Nanobody substitutions against an iron dependent repressor domain

A leucine on the target's last helix offered a greasy patch to two aromatic rings of the starting nanobody, in a helical site edged with charged side chains. The target was the iron dependent repressor N-terminal DNA binding domain protein from Eubacteriales. All structures and binding outcomes here were predicted, and none was measured.

Target sequence: MLTYAQKKYLFAIYRLGQTGGVISSSDVSRLVGVSKASTVKMTQRLSDEGYILKEPYGKISLTDAGIKASSALFSSCLILCDFLKNRVGIDEKEADEDAVRIVAQVSENTVDKLVRFALGDAVNA

Starting nanobody: QVQLVESGGGPVEAGGSLRLSCAASGRTFRILMLAWFRQAPGKEREFLSVLYIAFDEASIADSVKGRFTMSRDPAKITVYLQMNGLKPEDTAVYYCAARTSGYSLRKDKEDGYDDWGQGTQVTVSS

A model of the two together, with the target as the first chain:
Amino acid sequence: MLTYAQKKYLFAIYRLGQTGGVISSSDVSRLVGVSKASTVKMTQRLSDEGYILKEPYGKISLTDAGIKASSALFSSCLILCDFLKNRVGIDEKEADEDAVRIVAQVSENTVDKLVRFALGDAVNA
Amino acid sequence: QVQLVESGGGPVEAGGSLRLSCAASGRTFRILMLAWFRQAPGKEREFLSVLYIAFDEASIADSVKGRFTMSRDPAKITVYLQMNGLKPEDTAVYYCAARTSGYSLRKDKEDGYDDWGQGTQVTVSS
Repeated sequence: MLTYAQKKYLFAIYRLGQTGGVISSSDVSRLVGVSKASTVKMTQRLSDEGYILKEPYGKISLTDAGIKASSALFSSCLILCDFLKNRVGIDEKEADEDAVRIVAQVSENTVDKLVRFALGDAVNA
Repeated sequence: QVQLVESGGGPVEAGGSLRLSCAASGRTFRILMLAWFRQAPGKEREFLSVLYIAFDEASIADSVKGRFTMSRDPAKITVYLQMNGLKPEDTAVYYCAARTSGYSLRKDKEDGYDDWGQGTQVTVSS
């Protein structure tokens, strides 16, 4: 259901929300690295699909569905990034970038199996 | 660091129910798993359940399957342990634990978790 672009925006919105501050479309535009017009269009689509709410004064918040989707994506990124760094031997910067690419662009079933594999690699010692 | 606070413990009659809560704060975006353990006096900590953030999926230990269920409130980064059909042998201190590391997992062992709550006492009278 979520596209690569939608996942990138949800990822950015979730990160901004973790600081406890107000999430503005300007901050999202800056973090994703896209135009304000693109940000307005995508945030409207995410709102229409029930992942965010547009609040007064240009503020954005995550719905329960948005939090659930965003936290799962972010947790999967952290697990795969750590796996790539510490088990595969990829440098930190590349591992961070590639973990995001895997989670956002690879099929959900494959990501699920990869994350479970990374979590279940306790027996190889 | 993640800070974990358990609540909802207390005395309960055999056959009764309790719902425990674990509220997480601090660097909660790094949490990969949240788990419940318990420890009766003089015994080792016993694994009860784990919820995986990535899957929004809970796994329950066989010893309490059918009586205990684990769930999440995504809005507060809070997890719950619903305990039904309580027995005197369920008397213990109940602990919430979190893992923020992506290293190899030992989901049912103490050393698989990085942060722990102070615990909440559950006392089941006969």

Numbering runs sequentially along each chain, without an antibody scheme. Each candidate was built on and compared with the template, the best design up to that point. Substituted residues are the binder's, and their contact partners are the target's.

Modeling suggested that, upon changing phenylalanine 29 to glutamate and aspartate 56 to glycine, the binder lost affinity. In CDR1, Phe29 had rested against Gln18 and Phe74, with a backbone hydrogen bond to Gln18, while Asp56 in CDR2 had formed a salt bridge with Lys68. The candidate found no reliable placement, and either the lost ring or the lost ion pair could have been responsible.

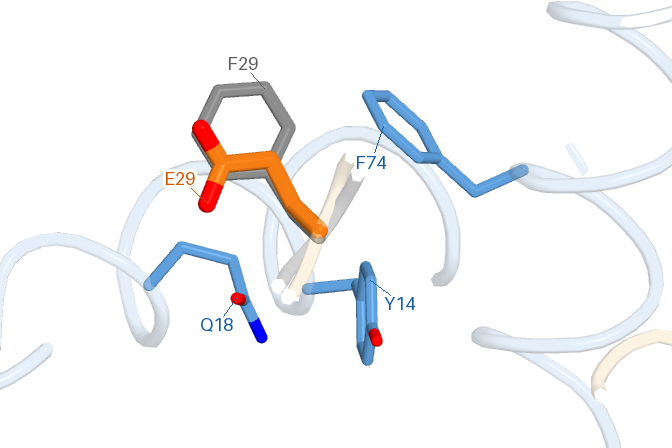
Phenylalanine 29 to glutamate, overlaid on the earlier pose near Gln18 and Phe74, with the old side chain gray, the new one orange and target residues blue. Each close-up shows one of several predicted models, with close polar atoms joined by dashes; the description keeps to bonds found in a majority of the models.

With isoleucine 53 changed to valine, phenylalanine 55 to tryptophan and tyrosine 103 to valine, predicted binding suffered. Ile53 had lain against Ser71 and Ser75, and Phe55 against Val115, Arg116 and Leu119; Tyr103 had only grazed Asp82. No dependable pose emerged, perhaps because these CDR2 contacts needed the right shape as well as hydrophobicity.

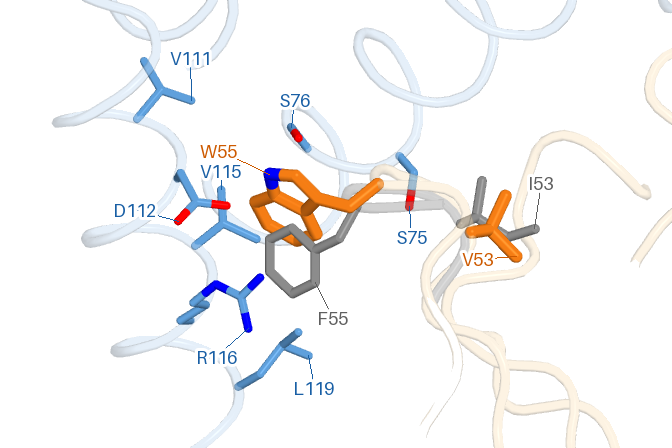
Phenylalanine 55 to tryptophan and isoleucine 53 to valine, overlaid on the earlier pose near Ser75, Val115, Arg116 and Leu119.

Following isoleucine 53 to glutamine and serine 104 to valine, the modeled complex was far less stable. Its pose was uncertain. Ser104 had merely brushed Leu119 and Ala122, so the likelier cause was replacing the branched hydrocarbon that fitted against Ser71 and Ser75 with a flexible amide.

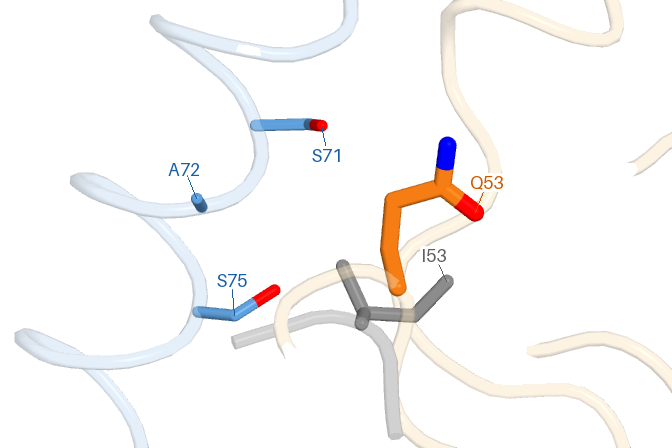
Isoleucine 53 to glutamine beside Ser71, Ala72 and Ser75.

For glycine 102 to serine with tyrosine 103 to glycine, predicted affinity rose above the template's. Both CDR3 positions had scarcely reached Asp82. Ser102 now leaned on it and formed a hydrogen bond, a natural pairing of hydroxyl and carboxylate, while Gly103 stayed marginal. Shedding the ring may also have freed the loop. This candidate became the template.

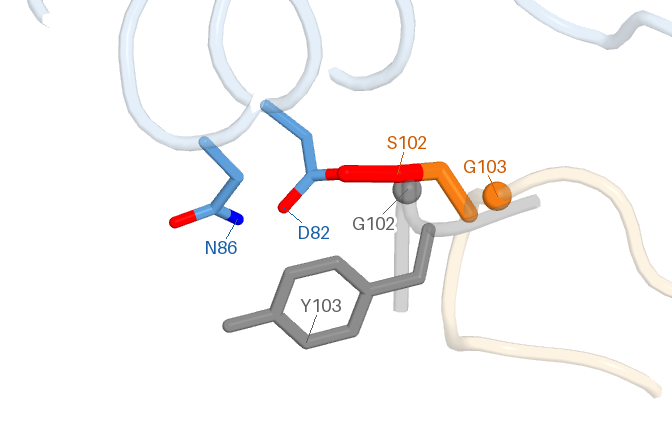
Glycine 102 to serine and tyrosine 103 to glycine near Asp82 and Asn86.

Upon changing tyrosine 52 to phenylalanine and serine 101 to proline, the binder was modeled to lose affinity. Tyr52 had touched Val123 and hydrogen bonded to the Ala122 backbone; Phe52 gave up that bond but lay against Leu119, Ala122 and Val123. Pro101 reached Asp82, where Ser101 had made no lasting contact, but binder Ser102 lost its hold there. The rigid proline may have displaced its neighbor.

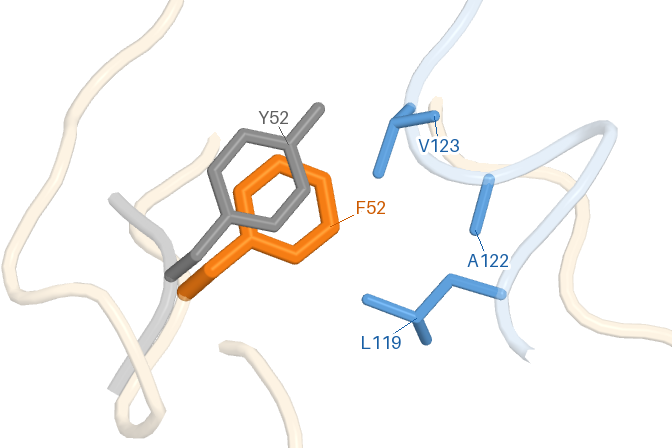
Tyrosine 52 to phenylalanine beside Leu119, Ala122 and Val123.

With leucine 32 changed to isoleucine, tyrosine 52 to phenylalanine and leucine 105 to phenylalanine, predicted binding improved. Ile32 kept Leu32's contact with Ile79 but not with Leu78. Phe52 traded Tyr52's contacts with Ala122 and Val123 for Leu119. Phe105 covered Leu119 and Ala122, replacing a backbone hydrogen bond to Ala122. Two rings plausibly buried this nonpolar patch well, though no substitution was tested alone. All three were carried forward.

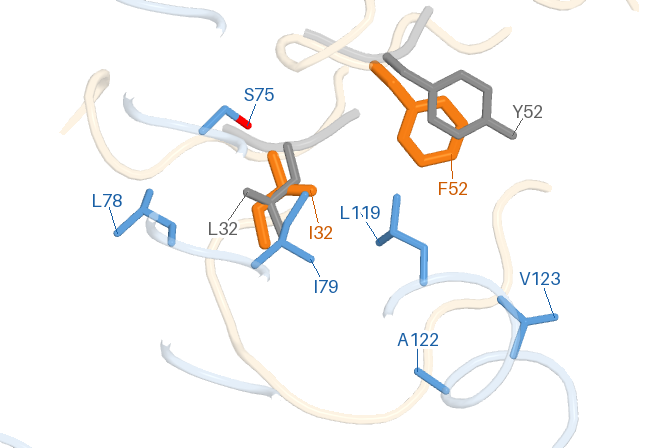
Leucine 32 to isoleucine and tyrosine 52 to phenylalanine with Leu78, Ile79, Leu119, Ala122 and Val123.

Following phenylalanine 55 to aspartate, glycine 103 to methionine and arginine 106 to glutamate, the predicted complex was much less stable. It lacked a trustworthy pose. Aspartate was probably a poor replacement for a ring lying on Val115, Leu119 and Arg116, despite the arginine's positive charge. Methionine may also have disturbed the backbone hydrogen bond Gly103 had by then made to Asp82. Arg106 had only skimmed Val123.

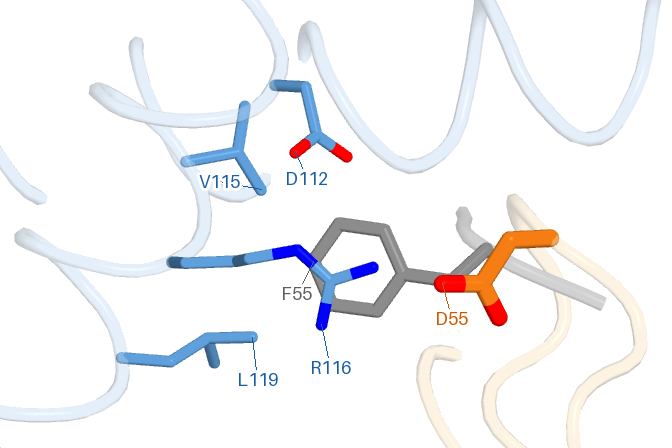
Phenylalanine 55 to aspartate, overlaid on the earlier pose near Asp112, Val115, Arg116 and Leu119.

For methionine 33 to leucine, serine 101 to proline and serine 102 to glycine, computed affinity exceeded the template's. Position 33 had no steady contact either way. Gly102 surrendered the hydrogen bond to Asp82, but Pro101 settled onto Leu78 and Asp82, and the binder's framework Pro74 gained contact with Ile67. Proline had earlier fared poorly beside serine, so it may have needed a flexible glycine neighbor, although other positions differed too. This became the new template.

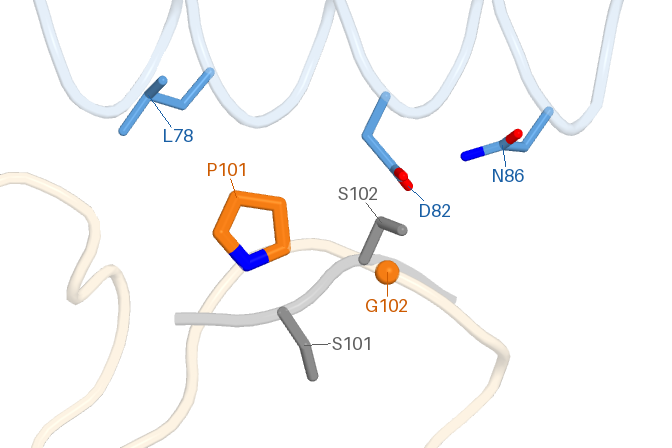
Serine 101 to proline and serine 102 to glycine near Leu78, Asp82 and Asn86.

Modeling suggested that, upon changing leucine 34 to isoleucine and lysine 107 to glycine, the binder retained its affinity. Position 34 stayed off the interface. Gly107 largely lost the lysine's packing on Ala122 and Ala125, along with its hydrogen bond to the Ala125 backbone. New contacts with Ala125 from binder Ser59 and Asp108 possibly compensated. The template stood.

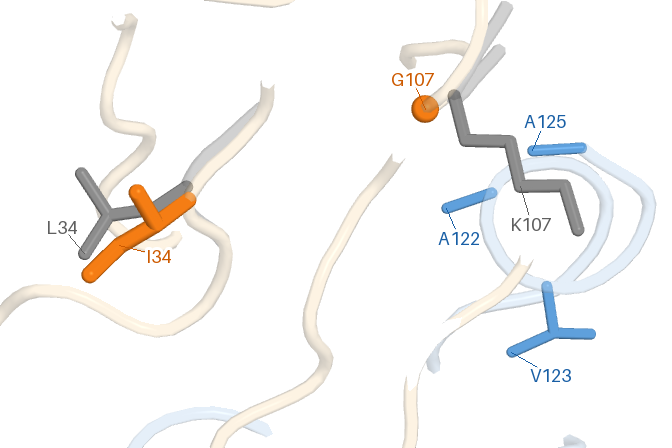
Leucine 34 to isoleucine and lysine 107 to glycine, with Ala122, Val123 and Ala125.

With aspartate 56 changed to phenylalanine and arginine 106 to leucine, predicted binding suffered badly. Phe56 lay against Lys68 and Ala72 but could not replace the salt bridge to Lys68. Arg106 had rested on Asp121, which Leu106 hardly reached, and binder Pro74 lost Asp64 and Ile67. These charged target residues apparently preferred opposite charges to hydrophobic partners.

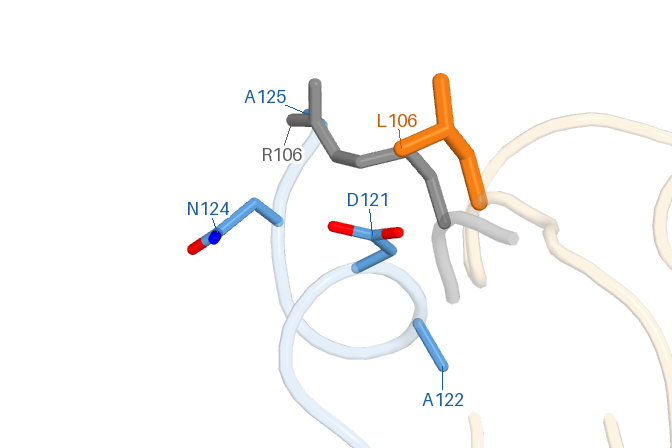
Arginine 106 to leucine near Asp121, Ala122 and Ala125.

Following isoleucine 32 to asparagine and phenylalanine 55 to lysine, the modeled complex was far less stable. No convincing pose remained. Ile32 had covered Leu78 and Ile79, and Phe55 had covered Val115, Arg116 and Leu119. Polar replacements probably suited neither patch, and lysine risked repulsion from Arg116.

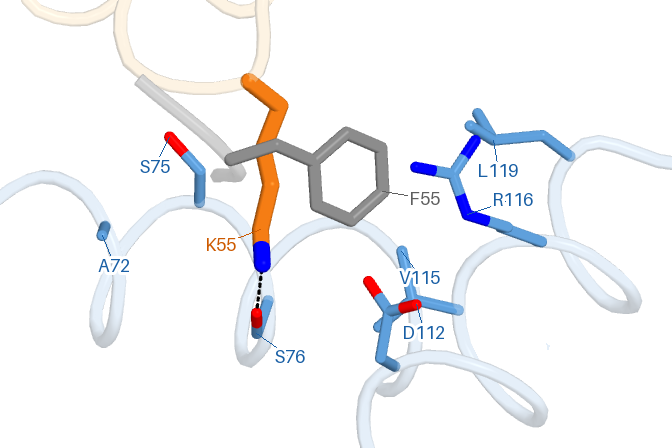
Phenylalanine 55 to lysine near Val115, Arg116 and Leu119.

For leucine 34 to isoleucine, threonine 100 to serine and aspartate 114 to asparagine, predicted affinity stayed about level. None of these positions held the target before or after. Binder Gly102 gained a backbone hydrogen bond to Asp82 and binder Pro74 lost Asp64, and the template was kept.

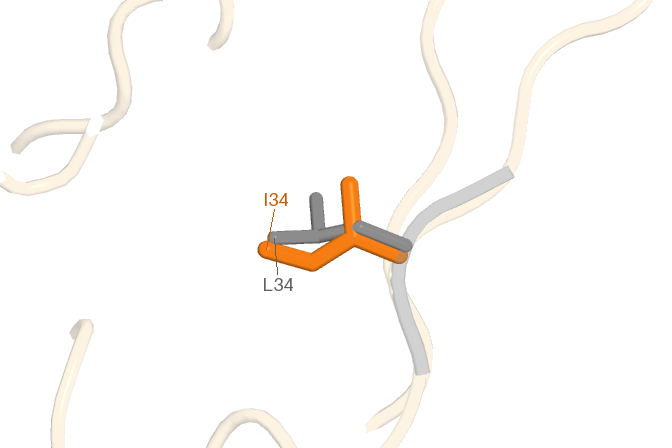
Leucine 34 to isoleucine, with no target residue close enough to draw.

Upon changing leucine 33 to methionine and aspartate 114 to asparagine, the binder was predicted to retain its affinity. Met33 just grazed Ala122, Asn114 made no steady contact, and binder Pro74 again left Asp64. The template was unchanged, and Leu33 seemed an unlikely source of the earlier gain.

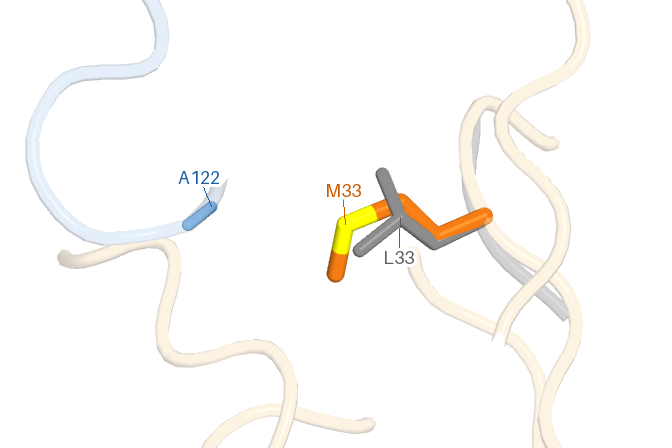
Leucine 33 to methionine near Ala122.

With threonine 100 changed to serine, serine 104 to arginine and lysine 107 to glycine, modeled binding was essentially unaffected. Ser100 stayed clear of the target, while Arg104 brought a like charge near Arg87. Gly107 loosened the hold on Ala122 and Ala125, and binder Phe105 lost Ala122. Binder Gly102 gained a backbone hydrogen bond to Asp82, but the contacts did not fully explain the tolerance. The template remained.

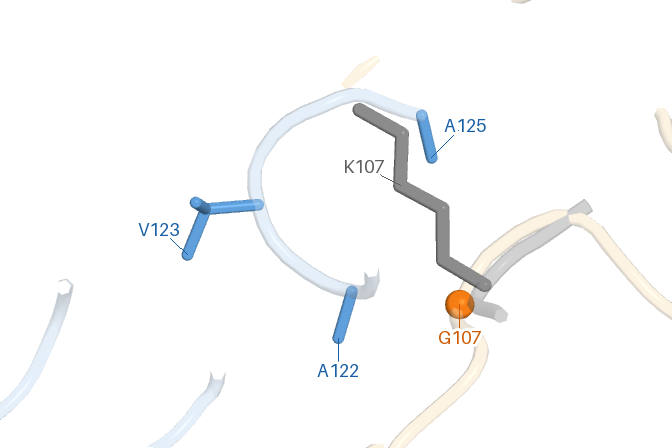
Lysine 107 to glycine near Ala122, Val123 and Ala125.

Following phenylalanine 29 to threonine, isoleucine 53 to glutamate and aspartate 108 to leucine, the predicted complex was much less stable. The binder adopted a different pose. Thr29 lost Gln18 and Phe74, Glu53 lost Ser75 and scarcely met Ser71, and Leu108 swapped a faint contact with Ala125 for faint ones with Asp82, Leu119 and Ala122. Removing two hydrophobic anchors probably unseated it.

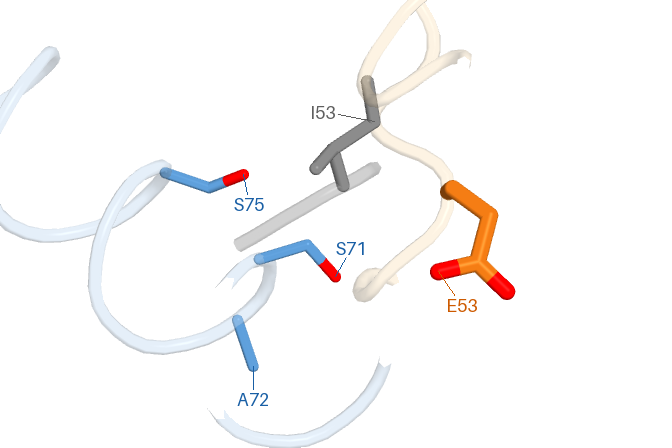
Isoleucine 53 to glutamate near Ser71, Ala72 and Ser75.

For phenylalanine 29 to tyrosine and phenylalanine 52 to tyrosine, computed affinity roughly matched the template's. Tyr29 preserved the packing on Gln18 and Phe74, and Tyr52 kept Leu119 while losing Ala122 and Val123. Either ring seemed acceptable at both positions, and the template was retained.

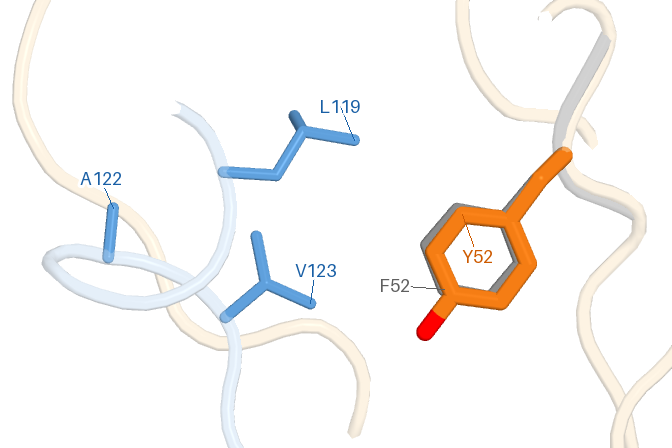
Phenylalanine 52 to tyrosine beside Leu119, Ala122 and Val123.

The best design overall was the template that introduced Leu33, Pro101 and the restored Gly102, while inheriting Ile32, Phe52, Gly103 and Phe105. It had a confidently modeled interface and was predicted to bind far better than the start.

Final sequence: QVQLVESGGGPVEAGGSLRLSCAASGRTFRIILLAWFRQAPGKEREFLSVLFIAFDEASIADSVKGRFTMSRDPAKITVYLQMNGLKPEDTAVYYCAARTPGGSFRKDKEDGYDDWGQGTQVTVSS

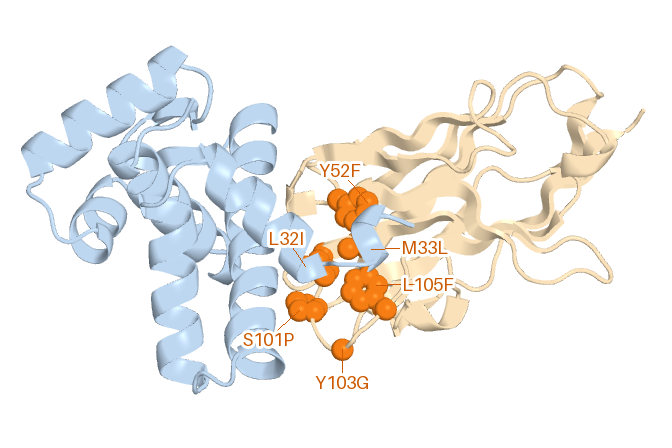
The final complex, with the target pale blue, the binder pale orange and side chains that differ from the start as orange spheres.

The predictions favored hydrophobic coverage of this target's helices: an aromatic at binder position 29 for Gln18 and Phe74, isoleucine or leucine at 32 for Leu78 and Ile79, isoleucine at 53 for Ser71 and Ser75, and rings at 52, 55 and 105 around Leu119. In CDR3 they favored proline at 101 followed by two glycines, near Leu78 and Asp82. At the edges, binder Asp56 and Arg106 suited Lys68 and Asp121, and the untested Glu57 paired with Arg116. Positions 33, 34, 100, 107 and 114 tolerated the changes tried. Although substitutions always came in combination, the predictions argued against small polar or charged residues at 29, polar or charged ones at 32, 53 and 55, and stripping the charges from 56 and 106.